# Interface chemistry of a minibinder for a bacterial polyketide cyclase

The target is a bacterial polyketide cyclase: MKSYEVHRHIEAEPAVVWAALTDSDRLIAADTGIQRIDGRMELGDTFTLWSEAVPGRGFKTRVTLREAPLRMVWEGGLPAGLFRGVRSFTLTPSAGGTDFVMREEFTGPMLALIWRNMPDLQPHFDTFAEGLGRTTEATR

The starting minibinder is: RRRYTPEEEREFALDLLEEFGNDLPDPGDPDFDPERFERAVERFERRWERGLDVPVPEILRRAAERVA

Predicted complex (target, then binder):
């Protein structure tokens, strides 16, 4: 298993952070590194995501958990678990706002091939958390 | 024959994710088309023969067989 994770305390209430996290146009506008989202982020929906991590390529993902305003999970990759990326978003109320965690875990028999050809996603995770924090703290 | 450059291998991996992750229905889905899936596997098999150490065509075919 391989993974990435970012933590950020955001000075906004969980519902405010959640509204931005689930608003595609706002994520794109907030310098999160998200370039385009085609589709909806409702439970069971699929959408295609373009990001600065892999310019020019979209990747289909599916919302497998959505518990507003605290938790959402996206799942993508290759069929039959051959390569699976599971990205989770966790918003925990804390003093002065929200503790935000975004984590992605990668598994499957094709992991070795895919992982060695992926860019380092940590800066992209950091950028996502920073942009989300900025846009939510600014709109209080 | 010549091994893949890092860029060629990266493009193979990205094309694989796009074709089998985005474009084709998953094995076991109601709209899965075994002939379309196998044609895609054959295209990647021809590319794979250039020296990847992961048995991609075998792995893909086994995934389709498990749900058939």
């Amino acid at each position: 298993m391989k993974s990435y994770e970012v933590h950020r305390h955001i000075e906004a209430e969980p519902a405010v952070v959640w509204a931005a996290l689930t608003d595609s146009d706002r994520l794109i506008a907030a310098d999160t590194g998200i370039q385009r989202i085609d589709g909806r982020m409702e439970l069971g929906d699929t959408f295609t995501l373009w990001s600065e991590a892999v310019p020019g390529r979209g990747f289909k993902t599916r919302v497998t958990l959505r518990e507003a305003p605290l938790r959402m999970v996206w799942e993508g990759g290759l069929p039959a678990g051959l390569f699976r990326g599971v990205r989770s978003f966790t918003l925990t109320p804390s003093a002065g706002g929200t503790d935000f965690v975004m984590r992605e875990e990668f598994t499957g028999p094709m992991l070795a091939l895919i992982w060695r050809n992926m860019p380092d996603l940590q800066p992209h995770f950091d950028t996502f958390a920073e942009g989300l924090g900025r846009t939510t703290e600014a709109t209080r | 024959r010549r091994r893949y450059t890092p860029e060629e291998e990266r493009e193979f991996a990205l094309d694989l994710l796009e074709e089998f992750g985005n474009d084709l229905p998953d094995p076991g889905d109601p709209d899965f088309d075994p002939e379309r899936f196998e044609r895609a596997v054959e295209r990647f098999e021809r590319r794979w023969e250039r020296g990847l150490d992961v048995p991609v065509p075998e792995i893909l075919r086994r995934a389709a067989e498990r749900v058939a």

None of these binders has been made or assayed, and all structures and binding effects are predictions.

## The first helix and the hydrophobic rim

The first trial gives the binder arginine in place of both Glu11 and Gly21, asparagine in place of Asp26 and valine in place of Ile59. Its predicted affinity, set against the starting sequence, comes out far behind. No reliable complex emerges. Glu11 originally forms a salt bridge with target Arg57, so repulsion between arginines is a plausible cause, though the other edits may contribute.

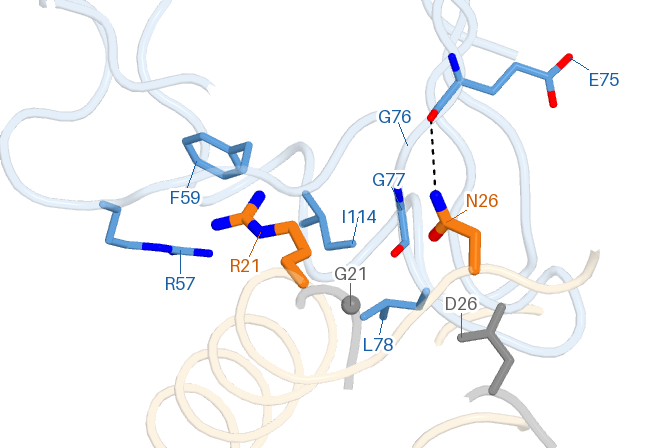
Arginine in place of Gly21 and asparagine in place of Asp26, with target Arg57, Phe59 and Leu78; old side chains are gray, new ones orange and target residues blue. Dashes in these pictures mark polar contacts in a single prediction; the text follows the consensus of the predictions, so the two can differ.

Alanine in place of Val67 increases the binder's predicted affinity. Neither side chain, near the end of the third helix, keeps contact with the target, so the interface does not explain the gain. This variant becomes the parent sequence, on which further edits are made.

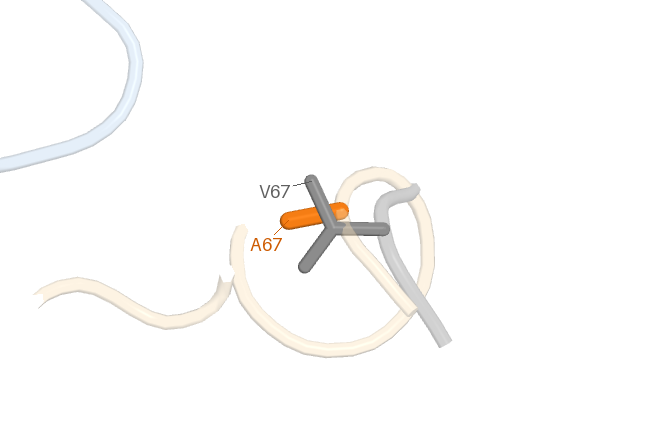
Alanine in place of Val67, with no target residue near enough to draw.

With phenylalanine in place of Leu16, computed affinity moves sharply downward. The leucine, on the first helix, rests against target Leu78, whereas the variant has no dependable placement. The ring is also hydrophobic, so its size or shape is probably at fault.

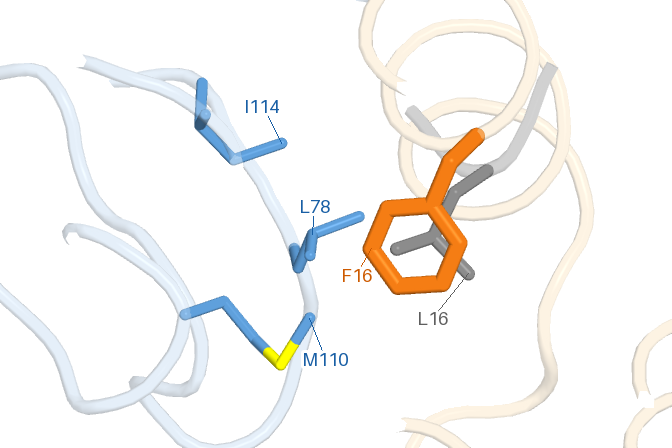
Phenylalanine in place of Leu16, with target Leu78, Met110 and Ile114.

The next trial combines asparagine in place of Glu9, methionine in place of Glu11, leucine in place of Ala13 and alanine in place of Glu18, and the expectation is that binding weakens greatly. The salt bridges from Glu9 to target Arg116, and from Glu11 and Glu18 to target Arg57, disappear. Leu13 reaches target Ile114 and Ala18 meets target Phe59, but these nonpolar contacts apparently cannot replace the paired charges.

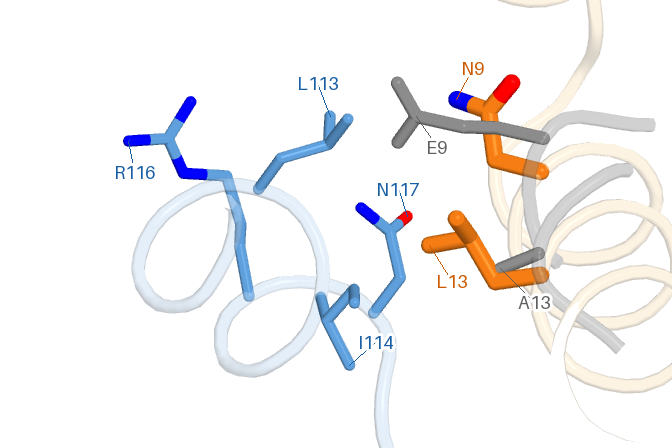
Leucine in place of Ala13 and asparagine in place of Glu9, with target Ile114, Arg116 and Asn117.

For arginine in place of both Pro6 and Glu65, glutamate in place of Arg36 and proline in place of Ile59, the predicted consequence is that binding worsens. Arg6 hydrogen-bonds to the backbone of target Arg116 but brings like charges together, and binder Asp53 loses its bridge to that residue. Pro59 trades target Leu82 and Met110 for Pro109 and may distort the third helix. The other edited positions make no lasting contact.

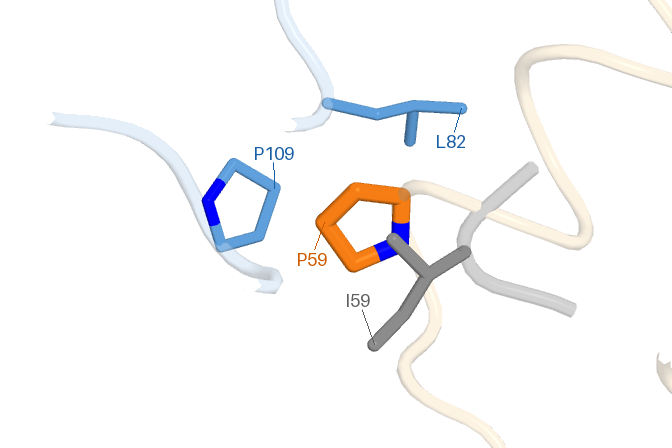
Proline in place of Ile59, with target Leu82 and Pro109 and the old binder laid onto the new pose.

## The charged and polar contacts

A variant with arginine in place of Asp15, aspartate in place of Asn22, isoleucine in place of Val54 and proline in place of Val56 comes out far behind the parent sequence in predicted affinity. Its bound position is unresolved. In the parent, Asp15 pairs with target Arg57, and Asn22 hydrogen-bonds to the backbone of target Gly58 and Lys60. Reversing the first charge or removing the amide donor could each be costly.

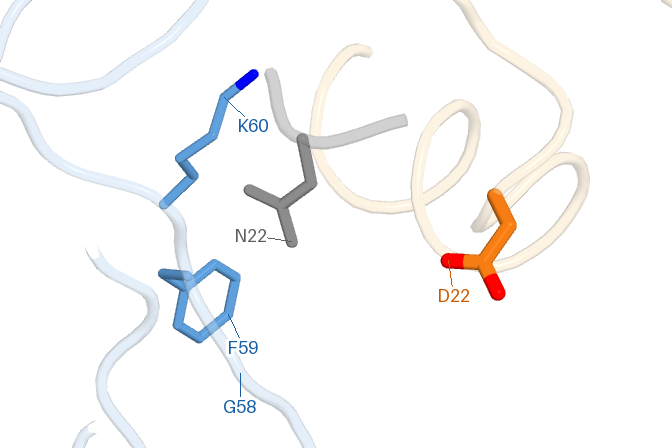
Aspartate in place of Asn22, laid onto the earlier pose, with target Gly58, Phe59 and Lys60.

On its own, lysine in place of Glu11 greatly decreases the binder's modelled affinity. The salt bridge with target Arg57 gives way to a glancing contact, and binder Leu60 leaves target Met110. This isolated edit suggests that the surface facing Arg57 tolerates positive charge poorly.

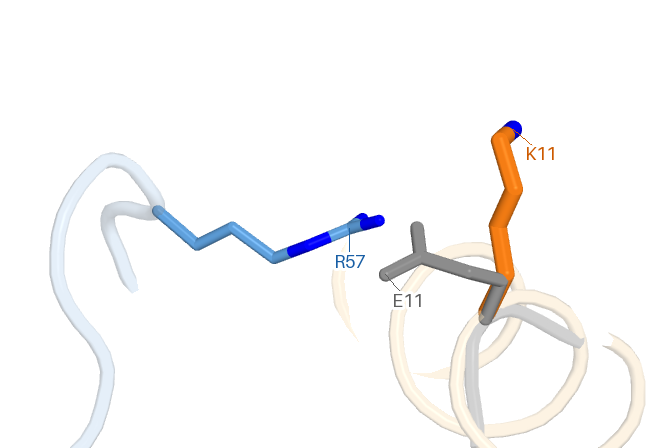
Lysine in place of Glu11, with target Arg57.

With serine in place of Glu9, glutamate in place of Asn22 and isoleucine in place of Leu52, predicted affinity falls steeply. No trustworthy complex remains to inspect. In the parent, Glu9 lies against target Leu113, pairs with Arg116 and hydrogen-bonds to Asn117, a combination that short, neutral serine is unlikely to reproduce.

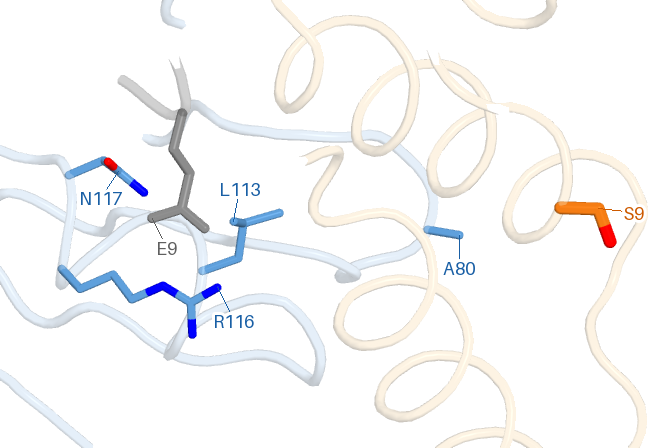
Serine in place of Glu9, laid onto the earlier pose, with target Leu113, Arg116 and Asn117.

Leucine in place of Glu11, glutamate in place of Asn22 and alanine in place of Ile59 are together expected to weaken binding severely. The variant cannot be placed with confidence. It removes an acid facing target Arg57, lengthens and charges the side chain beside the target's strand, and shrinks the one against target Leu82 and Met110. Any of these could be responsible.

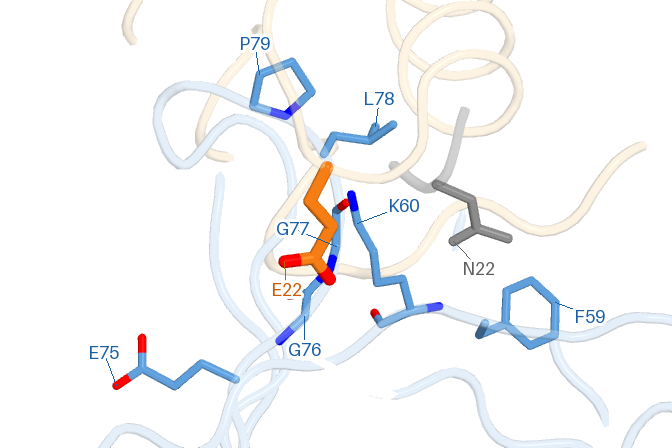
Glutamate in place of Asn22, laid onto the earlier pose, with target Phe59, Lys60 and Leu78.

The following trial concerns tyrosine in place of Glu9, serine in place of Ala13 and methionine in place of Val56: predicted binding worsens greatly. Tyr9 hydrogen-bonds to target Arg116, Ser13 bonds to the backbone of target Ile114, and Met56 stays against target Met110. However, Arg116 loses its salt bridges with binder Glu9 and Asp53, and neutral hydrogen bonds seem a poor substitute.

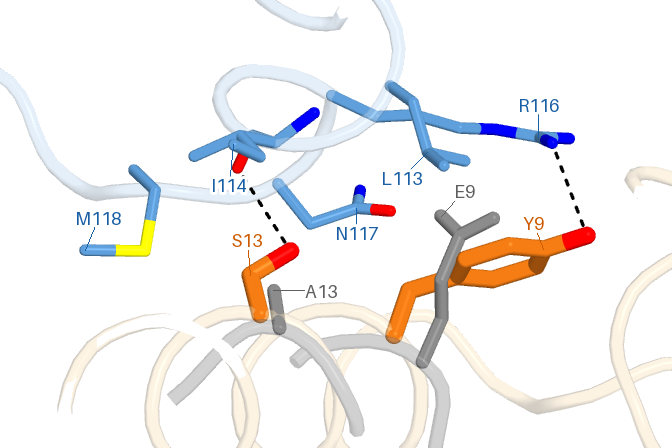
Tyrosine in place of Glu9 and serine in place of Ala13, with target Ile114, Arg116 and Asn117.

With methionine in place of Arg1, serine in place of Asp15 and glutamate in place of Asp53, computed affinity comes out far behind that of the parent sequence. The binding mode is uncertain. Arg1 has no regular partner on the target, so likelier causes are the loss of the Asp15 charge opposite target Arg57 and the longer acid opposite target Arg116.

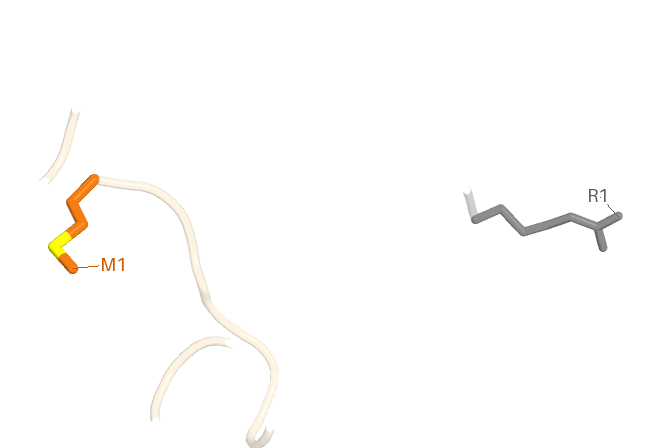
Methionine in place of Arg1, laid onto the earlier pose, with no target residue near enough to draw.

Histidine in place of Asn22, valine in place of both Leu52 and Leu60, and serine in place of Ala63 sharply decrease predicted affinity. No convincing arrangement is found. Histidine may not match the hydrogen-bonding geometry of asparagine, while the other edits put smaller or more polar side chains where the parent meets target Leu113, Met110 and Leu82.

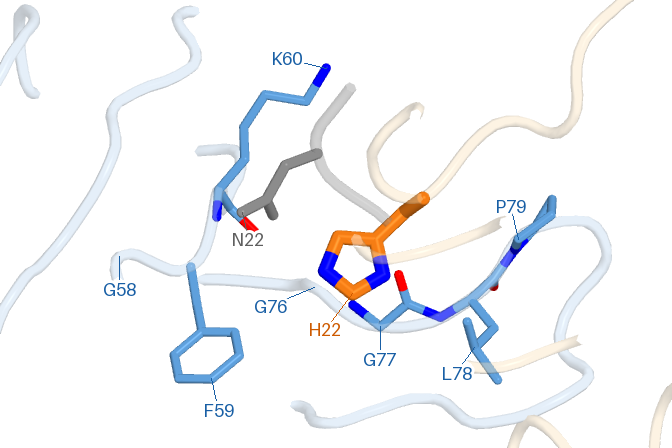
Histidine in place of Asn22, laid onto the earlier pose, with target Gly58, Phe59 and Lys60.

## The hydrophobic centre and its flanks

With tyrosine in place of Leu17, asparagine in place of Asp53 and methionine in place of Ala63, modelled affinity moves far downward. The complex is poorly defined. In the parent, Leu17 sits among target Phe59, Leu78, Phe83 and Ile114, where a larger ring bearing a hydroxyl would probably fit badly. Asn53 also gives up a charge opposite target Arg116.

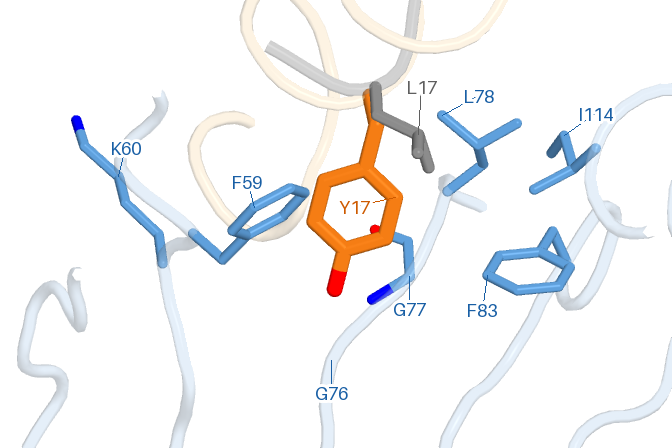
Tyrosine in place of Leu17, with target Phe59, Leu78, Phe83 and Ile114.

Glutamate in place of Asp26, tryptophan in place of Phe37 and leucine in place of Ile59 are expected to strengthen binding. Glu26 remains against target Pro79, now joined from the second helix by Trp37, where phenylalanine made no lasting contact. Leu59 keeps target Met110 and shifts from Leu82 toward Pro109, while binder Phe12 and Val54 gain contact with target Leu113 and Met110, respectively. A broad indole suits a proline ring, and wider nonpolar coverage may explain the gain, although no edit is isolated. All three enter the parent sequence.

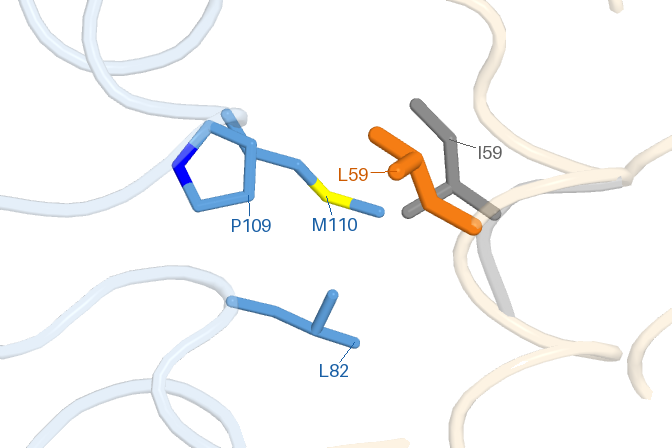
Leucine in place of Ile59, with target Leu82, Pro109 and Met110.

For methionine in place of Tyr4, tyrosine in place of Leu14, glycine in place of Pro57 and arginine in place of Glu65, the predicted consequence is that binding improves. Of these positions, only 14 steadily touches the target. Tyrosine preserves the contacts with target Val54 and Arg57 and adds a hydrogen bond to the backbone of target Asn117, while binder Leu16 eases away from target Leu78. The new bond is a plausible but unproven cause, and all four edits are carried forward.

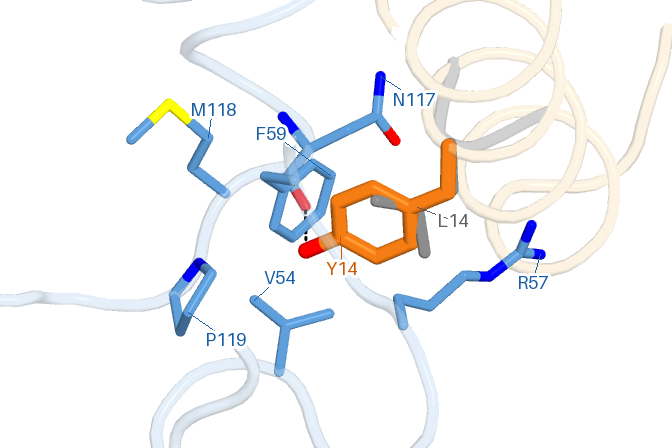
Tyrosine in place of Leu14, with target Val54, Arg57 and Asn117.

Set against this new parent sequence, phenylalanine in place of Leu16 comes out far behind in predicted affinity. The leucine only grazes the target, whereas the ring presses against target Leu78 and Met110. Yet binder Val54 loses target Met110 and Leu113, and binder Leu59 also loses Met110. The added bulk appears to displace neighbouring contacts, consistent with the earlier trial of this edit.

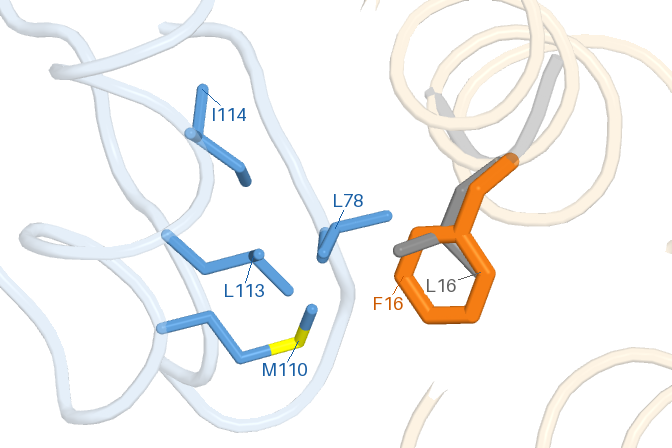
Phenylalanine in place of Leu16, with target Leu78, Met110, Leu113 and Ile114.

Alanine in place of Tyr14 greatly decreases computed affinity. The methyl group merely brushes target Arg57, losing target Val54 and the bond to Asn117. Binder Glu11 also loses its salt bridge and binder Asn22 a bond to the backbone of target Lys60, and new nonpolar contacts elsewhere do not compensate. Position 14 seems to need a substantial side chain, though this trial does not compare tyrosine with leucine.

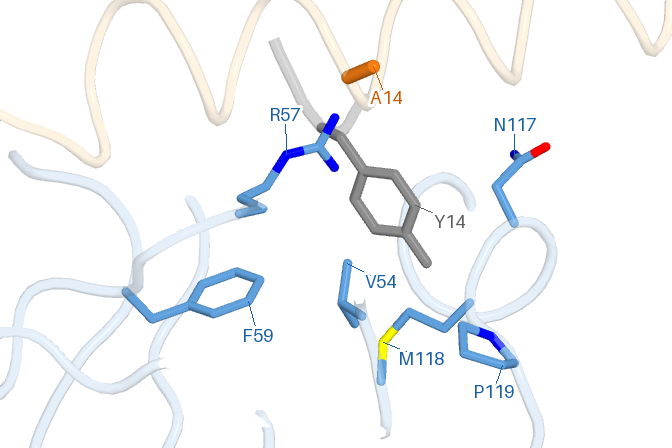
Alanine in place of Tyr14, with target Val54, Arg57 and Asn117.

With asparagine in place of Glu9 and lysine in place of both Arg10 and Leu16, predicted affinity drops steeply. The binder sits differently: Lys10 still meets target Asn117, but without the backbone hydrogen bond, and Asn9 and Lys16 hold no contact. Removing the acid facing target Arg116 and placing a charge beside a nonpolar patch may both contribute.

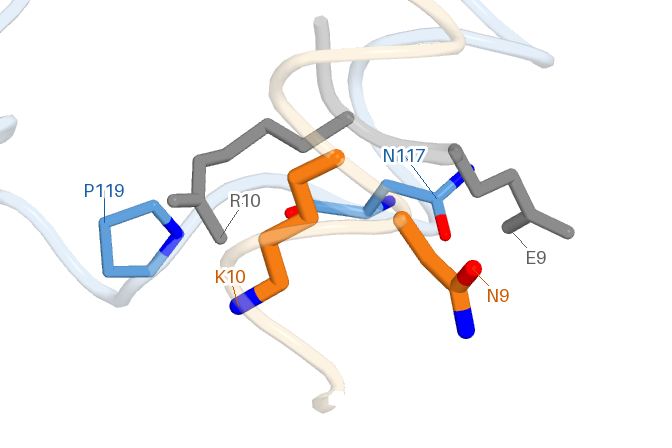
Asparagine in place of Glu9 and lysine in place of Arg10, with target Asn117 and Pro119 and the old binder laid onto the new pose.

## The interface as a whole

The best design carries Met4, Tyr14, Glu26, Trp37, Gly57, Leu59, Arg65 and Ala67, and is predicted to bind far better than the starting sequence: RRRMTPEEEREFAYDLLEEFGNDLPEPGDPDFDPERWERAVERFERRWERGLDVPVGELLRRAARRAA

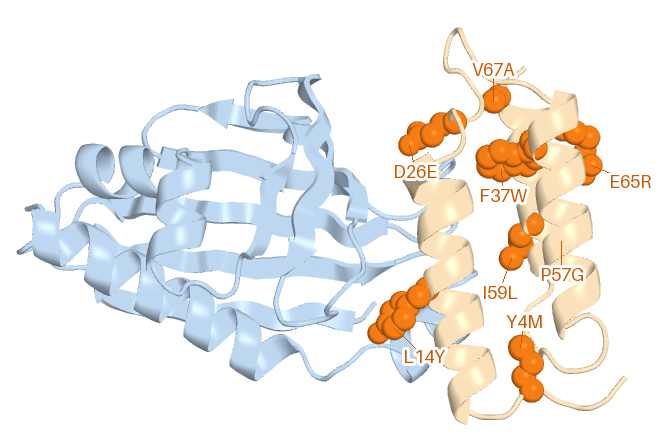
The final complex, with the target pale blue, the binder pale orange and side chains that differ from the start as orange spheres.

The predictions favor a binder that meets the target's arginines with acids: Glu11, Asp15 and Glu18 around target Arg57, and Glu9 and Asp53 beside target Arg116. They also favor an aliphatic Leu17 in the hydrophobic centre, the amide of Asn22 along the backbone of target Gly58 and Lys60, and a large side chain such as tyrosine at binder position 14. Single edits support the importance of positions 11 and 14, while the rest is inferred from contacts and combined edits.

At the rim, the favored design lays Trp37 against target Pro79 and covers target Leu82, Pro109, Met110 and Leu113 with its own nonpolar Val54, Val56, Leu59, Leu60 and Ala63. The predictions argue against neutralizing or reversing the interface acids, replacing Asn22, trimming position 14 to alanine and enlarging Leu16 to phenylalanine. An added contact appears to be of little use when it costs the salt bridges or nonpolar contacts around it.